# Fitting a minibinder to the helical face of a hemerythrin domain

A leucine sits on the surface of the hemerythrin domain-containing protein from Comamonas, flanked along its helix by small threonines and alanines. Together they form a modest hydrophobic patch, bordered by lysines and an arginine. This patch was the site for an 85-residue minibinder, which was varied one mutant at a time, always starting from the best design so far.

Target sequence: MNIDKFKADHLAILSGIQRLRDLTRLGVPAADEIAAALVKFSTTIRLHLAAEDKFLYPSLEKSQDPQIVAMSQRFEREMADIAQRFMAFARNWNVGAKIAADFDGFRRAANLTLKPVWDRMQQENREFYPRIEAM

Starting binder sequence: DELSDDEKIIISLIEEFAAFLADRYRVVYRFRLSKSDTPSYSSSGGNPLGYDPDGDYPWFSLRTFLELVKMAVEDLLELIKLIEQ

Structure prediction before any mutation:
Amino acid sequence: MNIDKFKADHLAILSGIQRLRDLTRLGVPAADEIAAALVKFSTTIRLHLAAEDKFLYPSLEKSQDPQIVAMSQRFEREMADIAQRFMAFARNWNVGAKIAADFDGFRRAANLTLKPVWDRMQQENREFYPRIEAM
Amino acid sequence: DELSDDEKIIISLIEEFAAFLADRYRVVYRFRLSKSDTPSYSSSGGNPLGYDPDGDYPWFSLRTFLELVKMAVEDLLELIKLIEQ
């Protein structure tokens, strides 16, 4: 099964996390740029999750390989919590003035939220997507 | 006539992306109106879009909204190519 689009989405998401971390290293002066980057980054994630939910996971659930079906269902369930926490984080911190006023709070929330997203993208690249490609 | 499996998937994706864009458009529209002398459009009981029209909610310019539309359309077109393989 060809999943090059989904792999490219993962590269964009990983790159977006790195950009947010780089901007955060600049400190308070980058607060407005961080907020703008977060709006576009959350859009990238939202569109990626919609494509997975509406196309990828339903296609995999039609598979005759019960390991693919079971892995797909487990990954979908586990992603729901990560996605909900990320969307709440993005909504809470999409204002540059708020980021500037509580920069330490932003940094802590970002670290707690972005690491699970990063780890999940790497897990899918390592464990899930190779099996889907071999189908 | 019934829709094919591929047509059902494409329609579902269009509906999801349209709902996302409508939500983003409501943020742009409500934020602009809250900065005028016009009464607020948000409900008295809460903010269903997760923004505060009287607060520091981020401004989505029409340019930013159009950039999000472009992202969604390009993503849809790429998915349609994948579905049609």

All structures and binding outcomes here were computed, and none was measured.

In the starting model, the binder's helices 1 and 3 lay across the site. Binder residues F17, A72 and D75 met that leucine, the target's L47, while acidic side chains paired with the positive charges around it.

## Helix 1 and the charged rim

The first mutant changed R to D at position 24, in helix 1, where the binder's arginine lay close to the like charge of target R91. Predicted affinity was about the same, and the substitution was not kept. The binder shifted, with D24 forming a salt bridge to target R46 and a backbone hydrogen bond to R91. These favorable-looking contacts do not explain the lack of a gain.

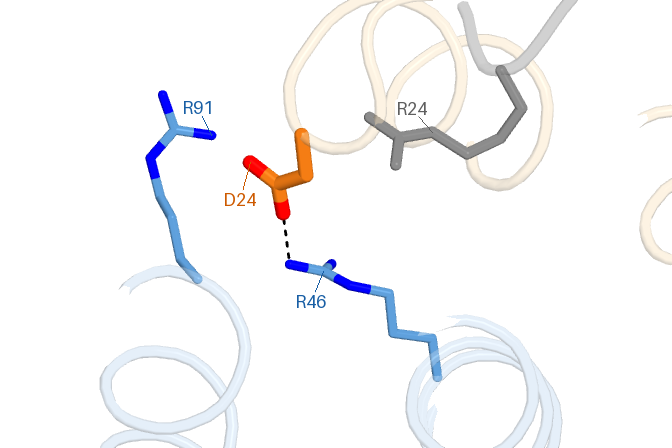
R to D at position 24 near target R46 and R91, with the old binder laid onto the new pose, the old side chain in gray, the new one in orange and target residues in blue. Only one of the repeated predictions is pictured each time, with dashes for its possible hydrogen bonds; only those that persist from model to model count as bonds in the text.

Next came E to L at position 16. The glutamate had made a salt bridge with target R46 and rested against A50. This mutant had lower predicted affinity and could not be placed reliably on the target. Leucine cannot pair with arginine, so losing the charge was a likely cause.

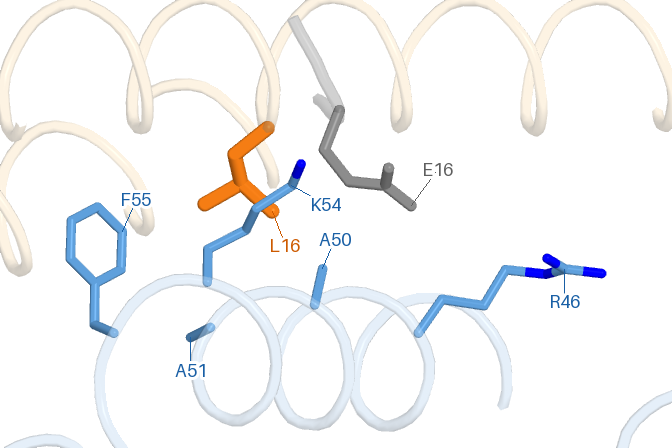
E to L at position 16, with target R46, A50 and K54.

## Along both contact helices

Another mutant of the starting design combined E to M at position 16, P to T at position 58 and L to H at position 79. Binder E16 had touched target R46 and A50. In helix 3, P58 had no lasting contact, and L79 lay against target K5 and A51. Predicted affinity came out lower, with no dependable model of the complex. The lost salt bridge or the more polar residue at 79 could have been responsible, but their effects cannot be separated.

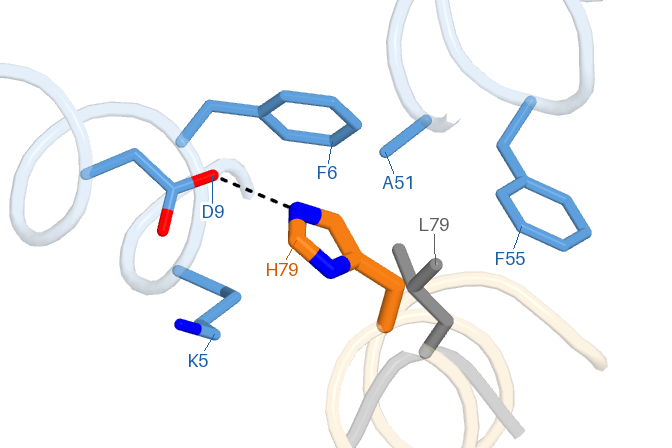
L to H at position 79, with target K5, A51 and F55.

Changing F to Y at position 60 added a hydroxyl to a helix 3 ring that touched target V39. Predicted affinity hardly moved, so the phenylalanine stayed. The tyrosine made no consistent contact, while binder M71 reached target T44 and binder F17 lost target A50. Those small changes may have cancelled out.

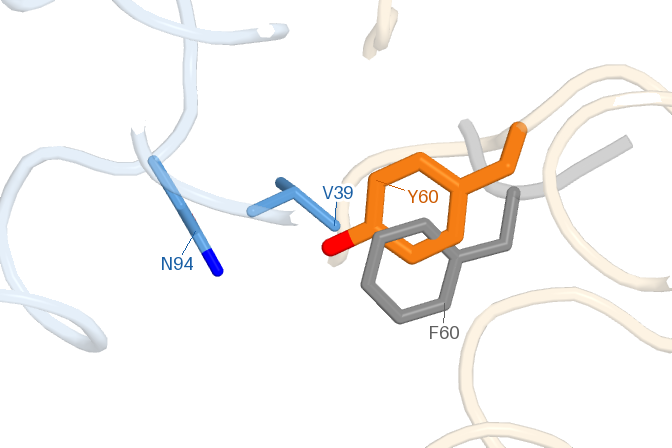
F to Y at position 60, with target V39 and N94.

The substitution E to D at position 16 shortened the side chain that met target R46 and A50. It left predicted affinity essentially unchanged and was not adopted. In a shifted pose, the aspartate still paired with R46 and now touched target K54, while a few contacts elsewhere came and went. Set beside the leucine result, this suggests that charge mattered more here than length.

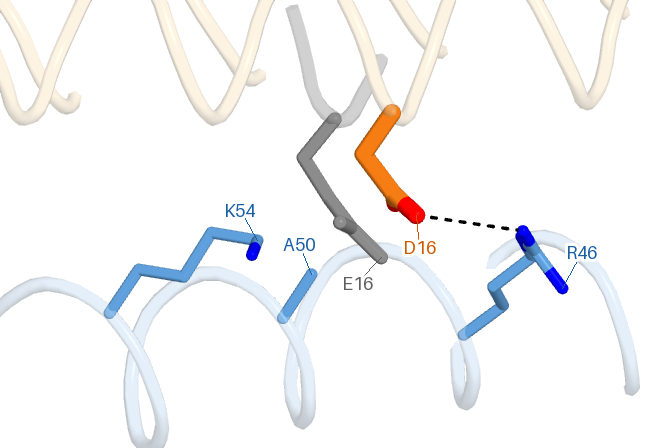
E to D at position 16, with target R46, A50 and K54.

The next mutant carried L to D at position 13, F to Y at position 20 and E to K at position 78. Binder L13 had leaned on target K54, F20 on target T43 and R46, and E78 on target K5. Predicted affinity was lower, and the binding geometry became uncertain. Removing a hydrophobic contact, enlarging the ring or placing a lysine beside K5 might each have contributed.

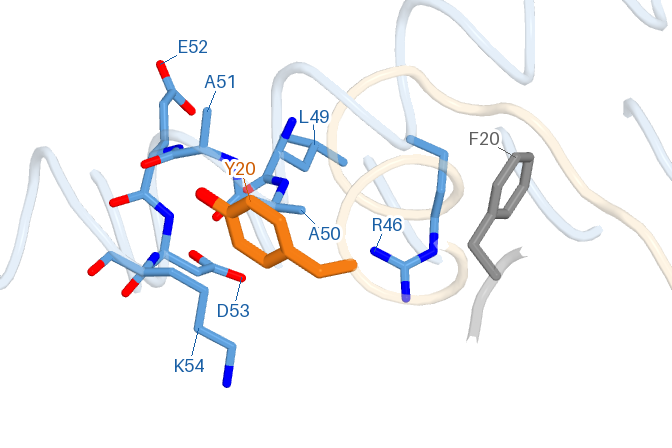
F to Y at position 20, with the mutant laid onto the earlier design's pose near target R46, A50 and K54.

On its own, L to K at position 79 replaced the leucine lying against target K5 and A51. The result was lower predicted affinity, without a well-defined complex. A positive charge probably suited neither the nonpolar alanine nor the neighboring lysine. The starting sequence remained the best design so far.

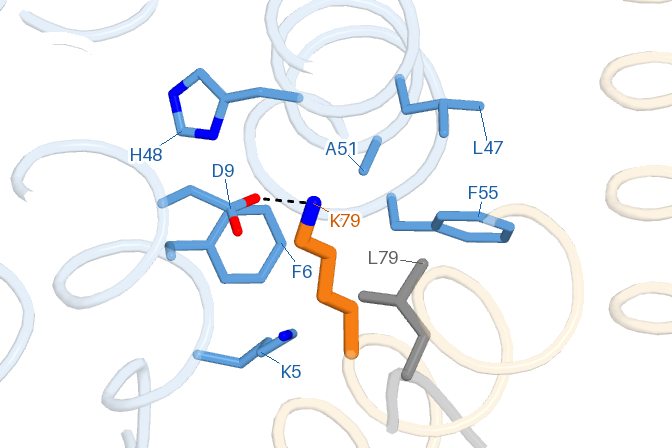
L to K at position 79, with target K5, F6, A51 and F55.

## The central patch and its surroundings

In helix 1, F to V at position 20 exchanged the ring resting on target T43 and R46 for a small, branched side chain. Predicted affinity was much higher, and this became the best design so far.

The valine sat against target R46 and L47. Binder D23 gained a salt bridge to R46, and binder L68 reached target K40. Less favorably, binder R24 now lay near the positive R46, and binder D75 lost its contact with L47. A plausible reading is that the bulky ring had kept the helices from settling, whereas valine made room and still offered a hydrophobic surface.

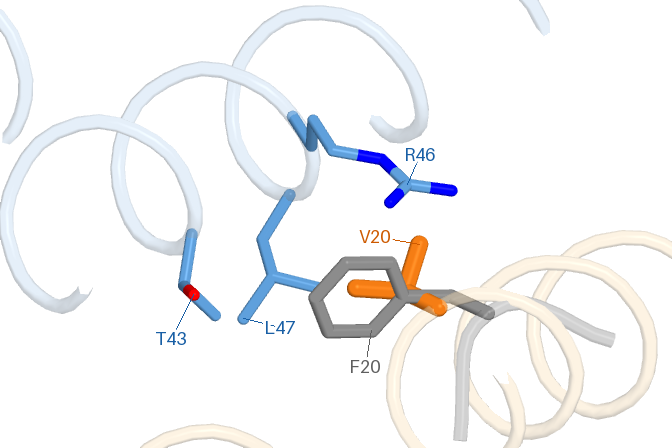
F to V at position 20, with target T43, R46 and L47.

With V20 in place, Y to K at position 57 altered a helix 3 residue that had no regular partner on the target. Predicted affinity stayed level, and the tyrosine was retained. The lysine found no partner either, probably because this position lay too far from the interface.

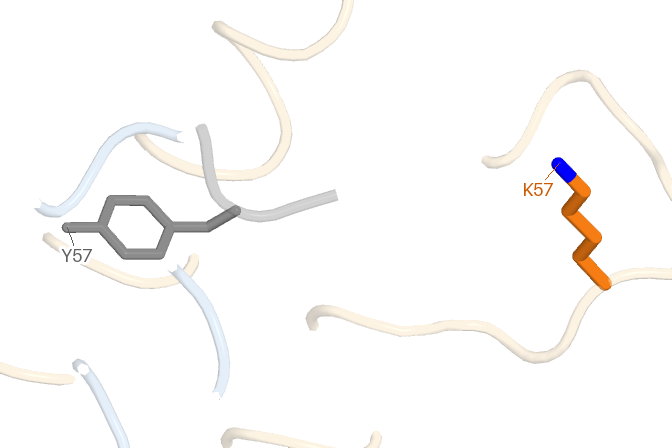
Y to K at position 57, with the old binder laid onto the new pose and no target residue near enough to draw.

The following mutant joined S to N at position 12, E to L at position 16 and F to L at position 60. The serine had grazed target K54, the glutamate now rested only on target A50, and the phenylalanine touched target V39. Predicted affinity was far lower, and no trustworthy pose emerged. Leucine at 16 had already been unfavorable alone, making it a suspect. However, E16 no longer formed its salt bridge in this background, so its value may also have lain in general attraction to the positive rim.

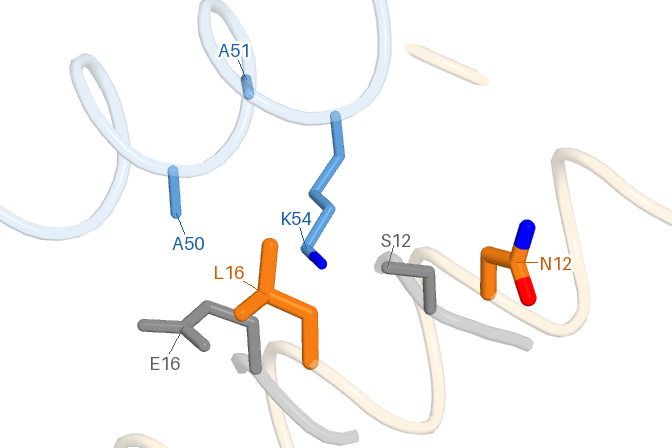
E to L at position 16 and S to N at position 12, with target A50, A51 and K54.

Substituting F to A at position 17 removed the ring that covered target L47 and A50. This gave lower predicted affinity. The alanine only brushed L47, which suggests that the ring had supplied useful packing. Shrinking a phenylalanine thus had opposite effects at positions just one helical turn apart.

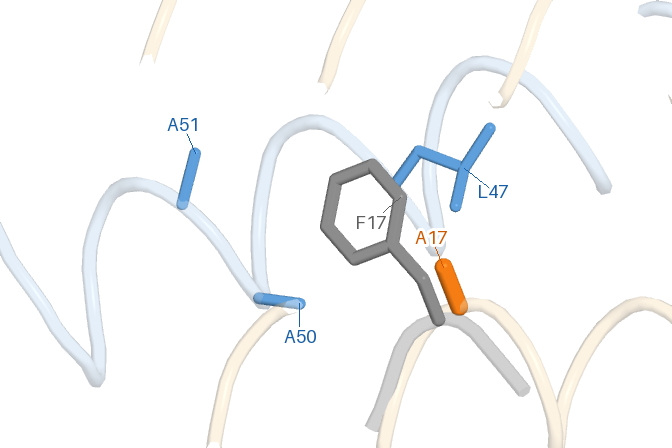
F to A at position 17, with target L47, A50 and A51.

Then came I to E at position 9, L to E at position 68 and A to Q at position 72. Binder I9 had contacted target F55, L68 lay against target K40 and T43, and A72 lightly touched target L47. Predicted affinity was much lower than for the V20 design, and the binder's placement was unresolved. Making these nonpolar positions charged or polar probably raised the cost of shedding water, though no single substitution can be blamed.

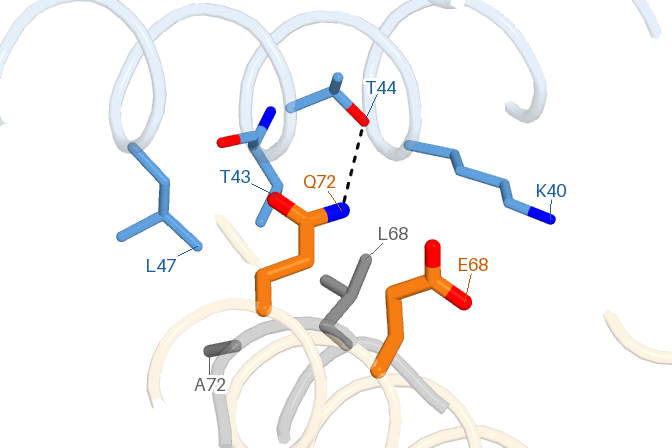
L to E at position 68 and A to Q at position 72, with target K40, T43, T44 and L47.

In helix 3, T to L at position 64 replaced a threonine that made no stable contact with the target. Predicted affinity was higher, and L64 joined V20 in the best design so far. The leucine reached target A36 and V39, apparently extending the hydrophobic interface to a spot the shorter threonine had left uncovered.

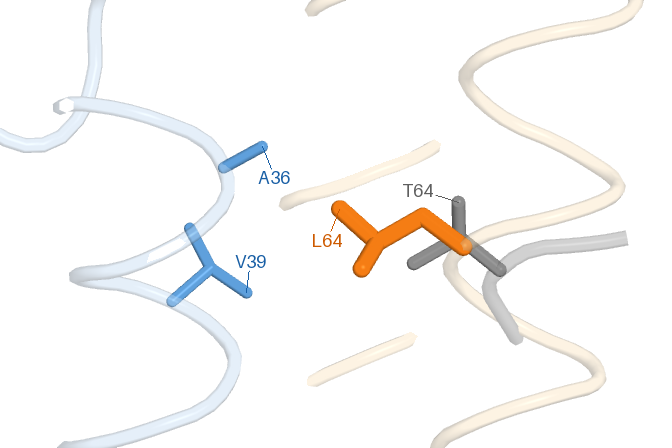
T to L at position 64, with target A36 and V39.

On that background, F to E at position 17 put an acid in place of the ring on target L47 and A50. The mutant's predicted affinity was far lower, and it had no convincing bound arrangement. Like alanine, glutamate gave up the ring's packing, and it probably added the penalty of a charge facing a nonpolar surface.

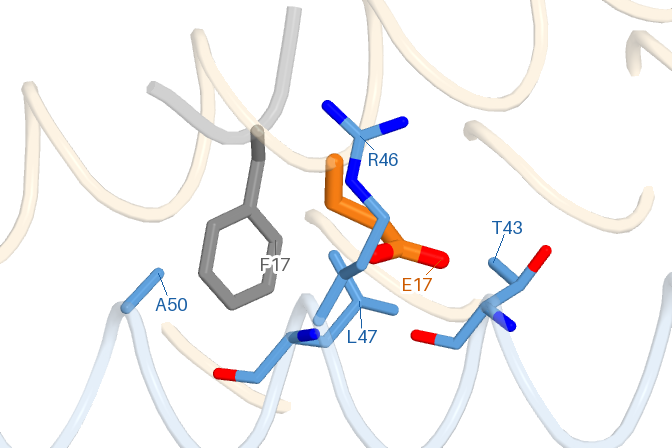
F to E at position 17, with the mutant laid onto the earlier design's pose near target T43, R46, L47 and A50.

## The edges of the interface

One mutant brought together I to T at position 9, R to Q at position 24 and D to H at position 75. Binder I9 had rested on target F55. R24 hydrogen-bonded to target S42 and touched T43, but sat near the positive R46. D75 formed a salt bridge with target K5, but sat near the target's negative D9. Predicted affinity was higher, and all three substitutions were carried forward.

Binder T9 kept the contact with F55. Q24 hydrogen-bonded to target S42, T43 and the backbone of V39, while H75 hydrogen-bonded to target K5 and lay against L47. Binder M71 and A72 also closed onto L47. Relieving like-charge repulsion while keeping polar bonds is a reasonable explanation, although none of these substitutions was tested alone.

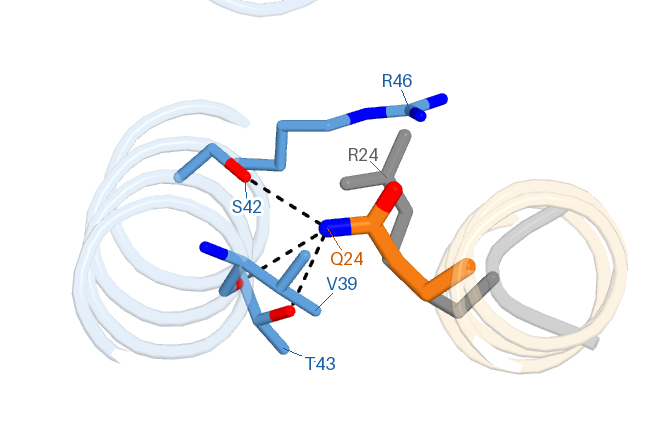
R to Q at position 24, with target V39, S42, T43 and R46.

The substitution S to E at position 12 changed a serine that only skimmed target K54. Predicted affinity was about the same, and the serine stayed. The glutamate also made only glancing contact and formed no salt bridge, so a nearby opposite charge was apparently not enough.

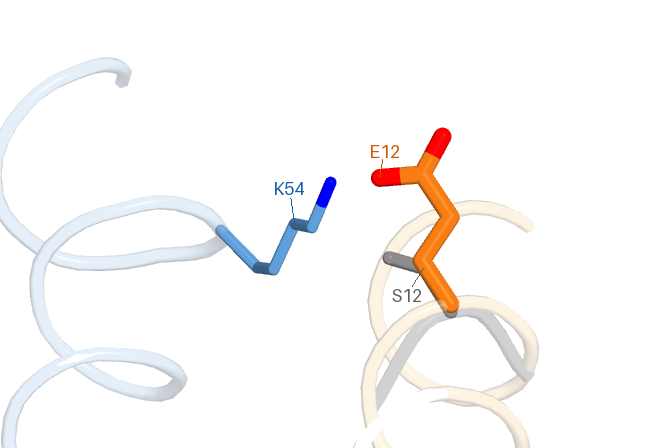
S to E at position 12, with target K54.

## The whole interface

The best design overall carried T9, V20, Q24, L64 and H75. Its predicted affinity was much higher than that of the starting design, and its interface was modelled with confidence.

Final binder sequence: DELSDDEKTIISLIEEFAAVLADQYRVVYRFRLSKSDTPSYSSSGGNPLGYDPDGDYPWFSLRLFLELVKMAVEHLLELIKLIEQ

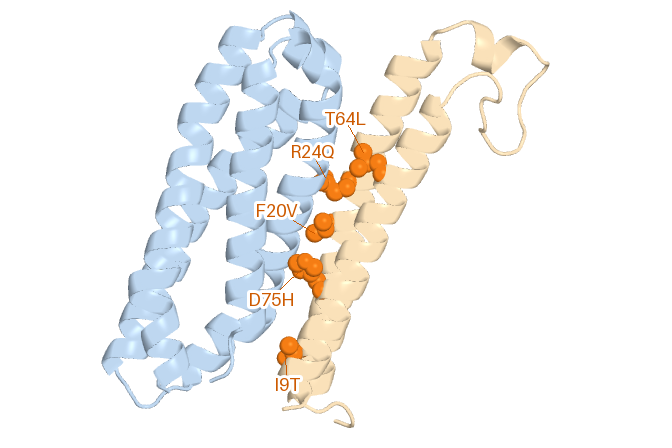
The final complex, with the target in pale blue, the binder in pale orange and the side chains that differ from the start as orange spheres.

For this target, the predictions favored a hydrophobic center around its L47: a large ring at binder position 17, a compact valine at 20, and nonpolar L68, M71 and A72 from helix 3. Binder leucines at 64 and 79 extended that surface toward target A36 at one end and A51 at the other.

Around the rim, they favored an acidic residue at binder position 16 and, as part of a combined change, neutral hydrogen-bonding side chains at 24 and 75. They argued against trimming F17 to alanine, keeping a bulky ring at 20 or making position 16 hydrophobic. They also disfavored charges at packing positions 17 and 79, and possibly at 68.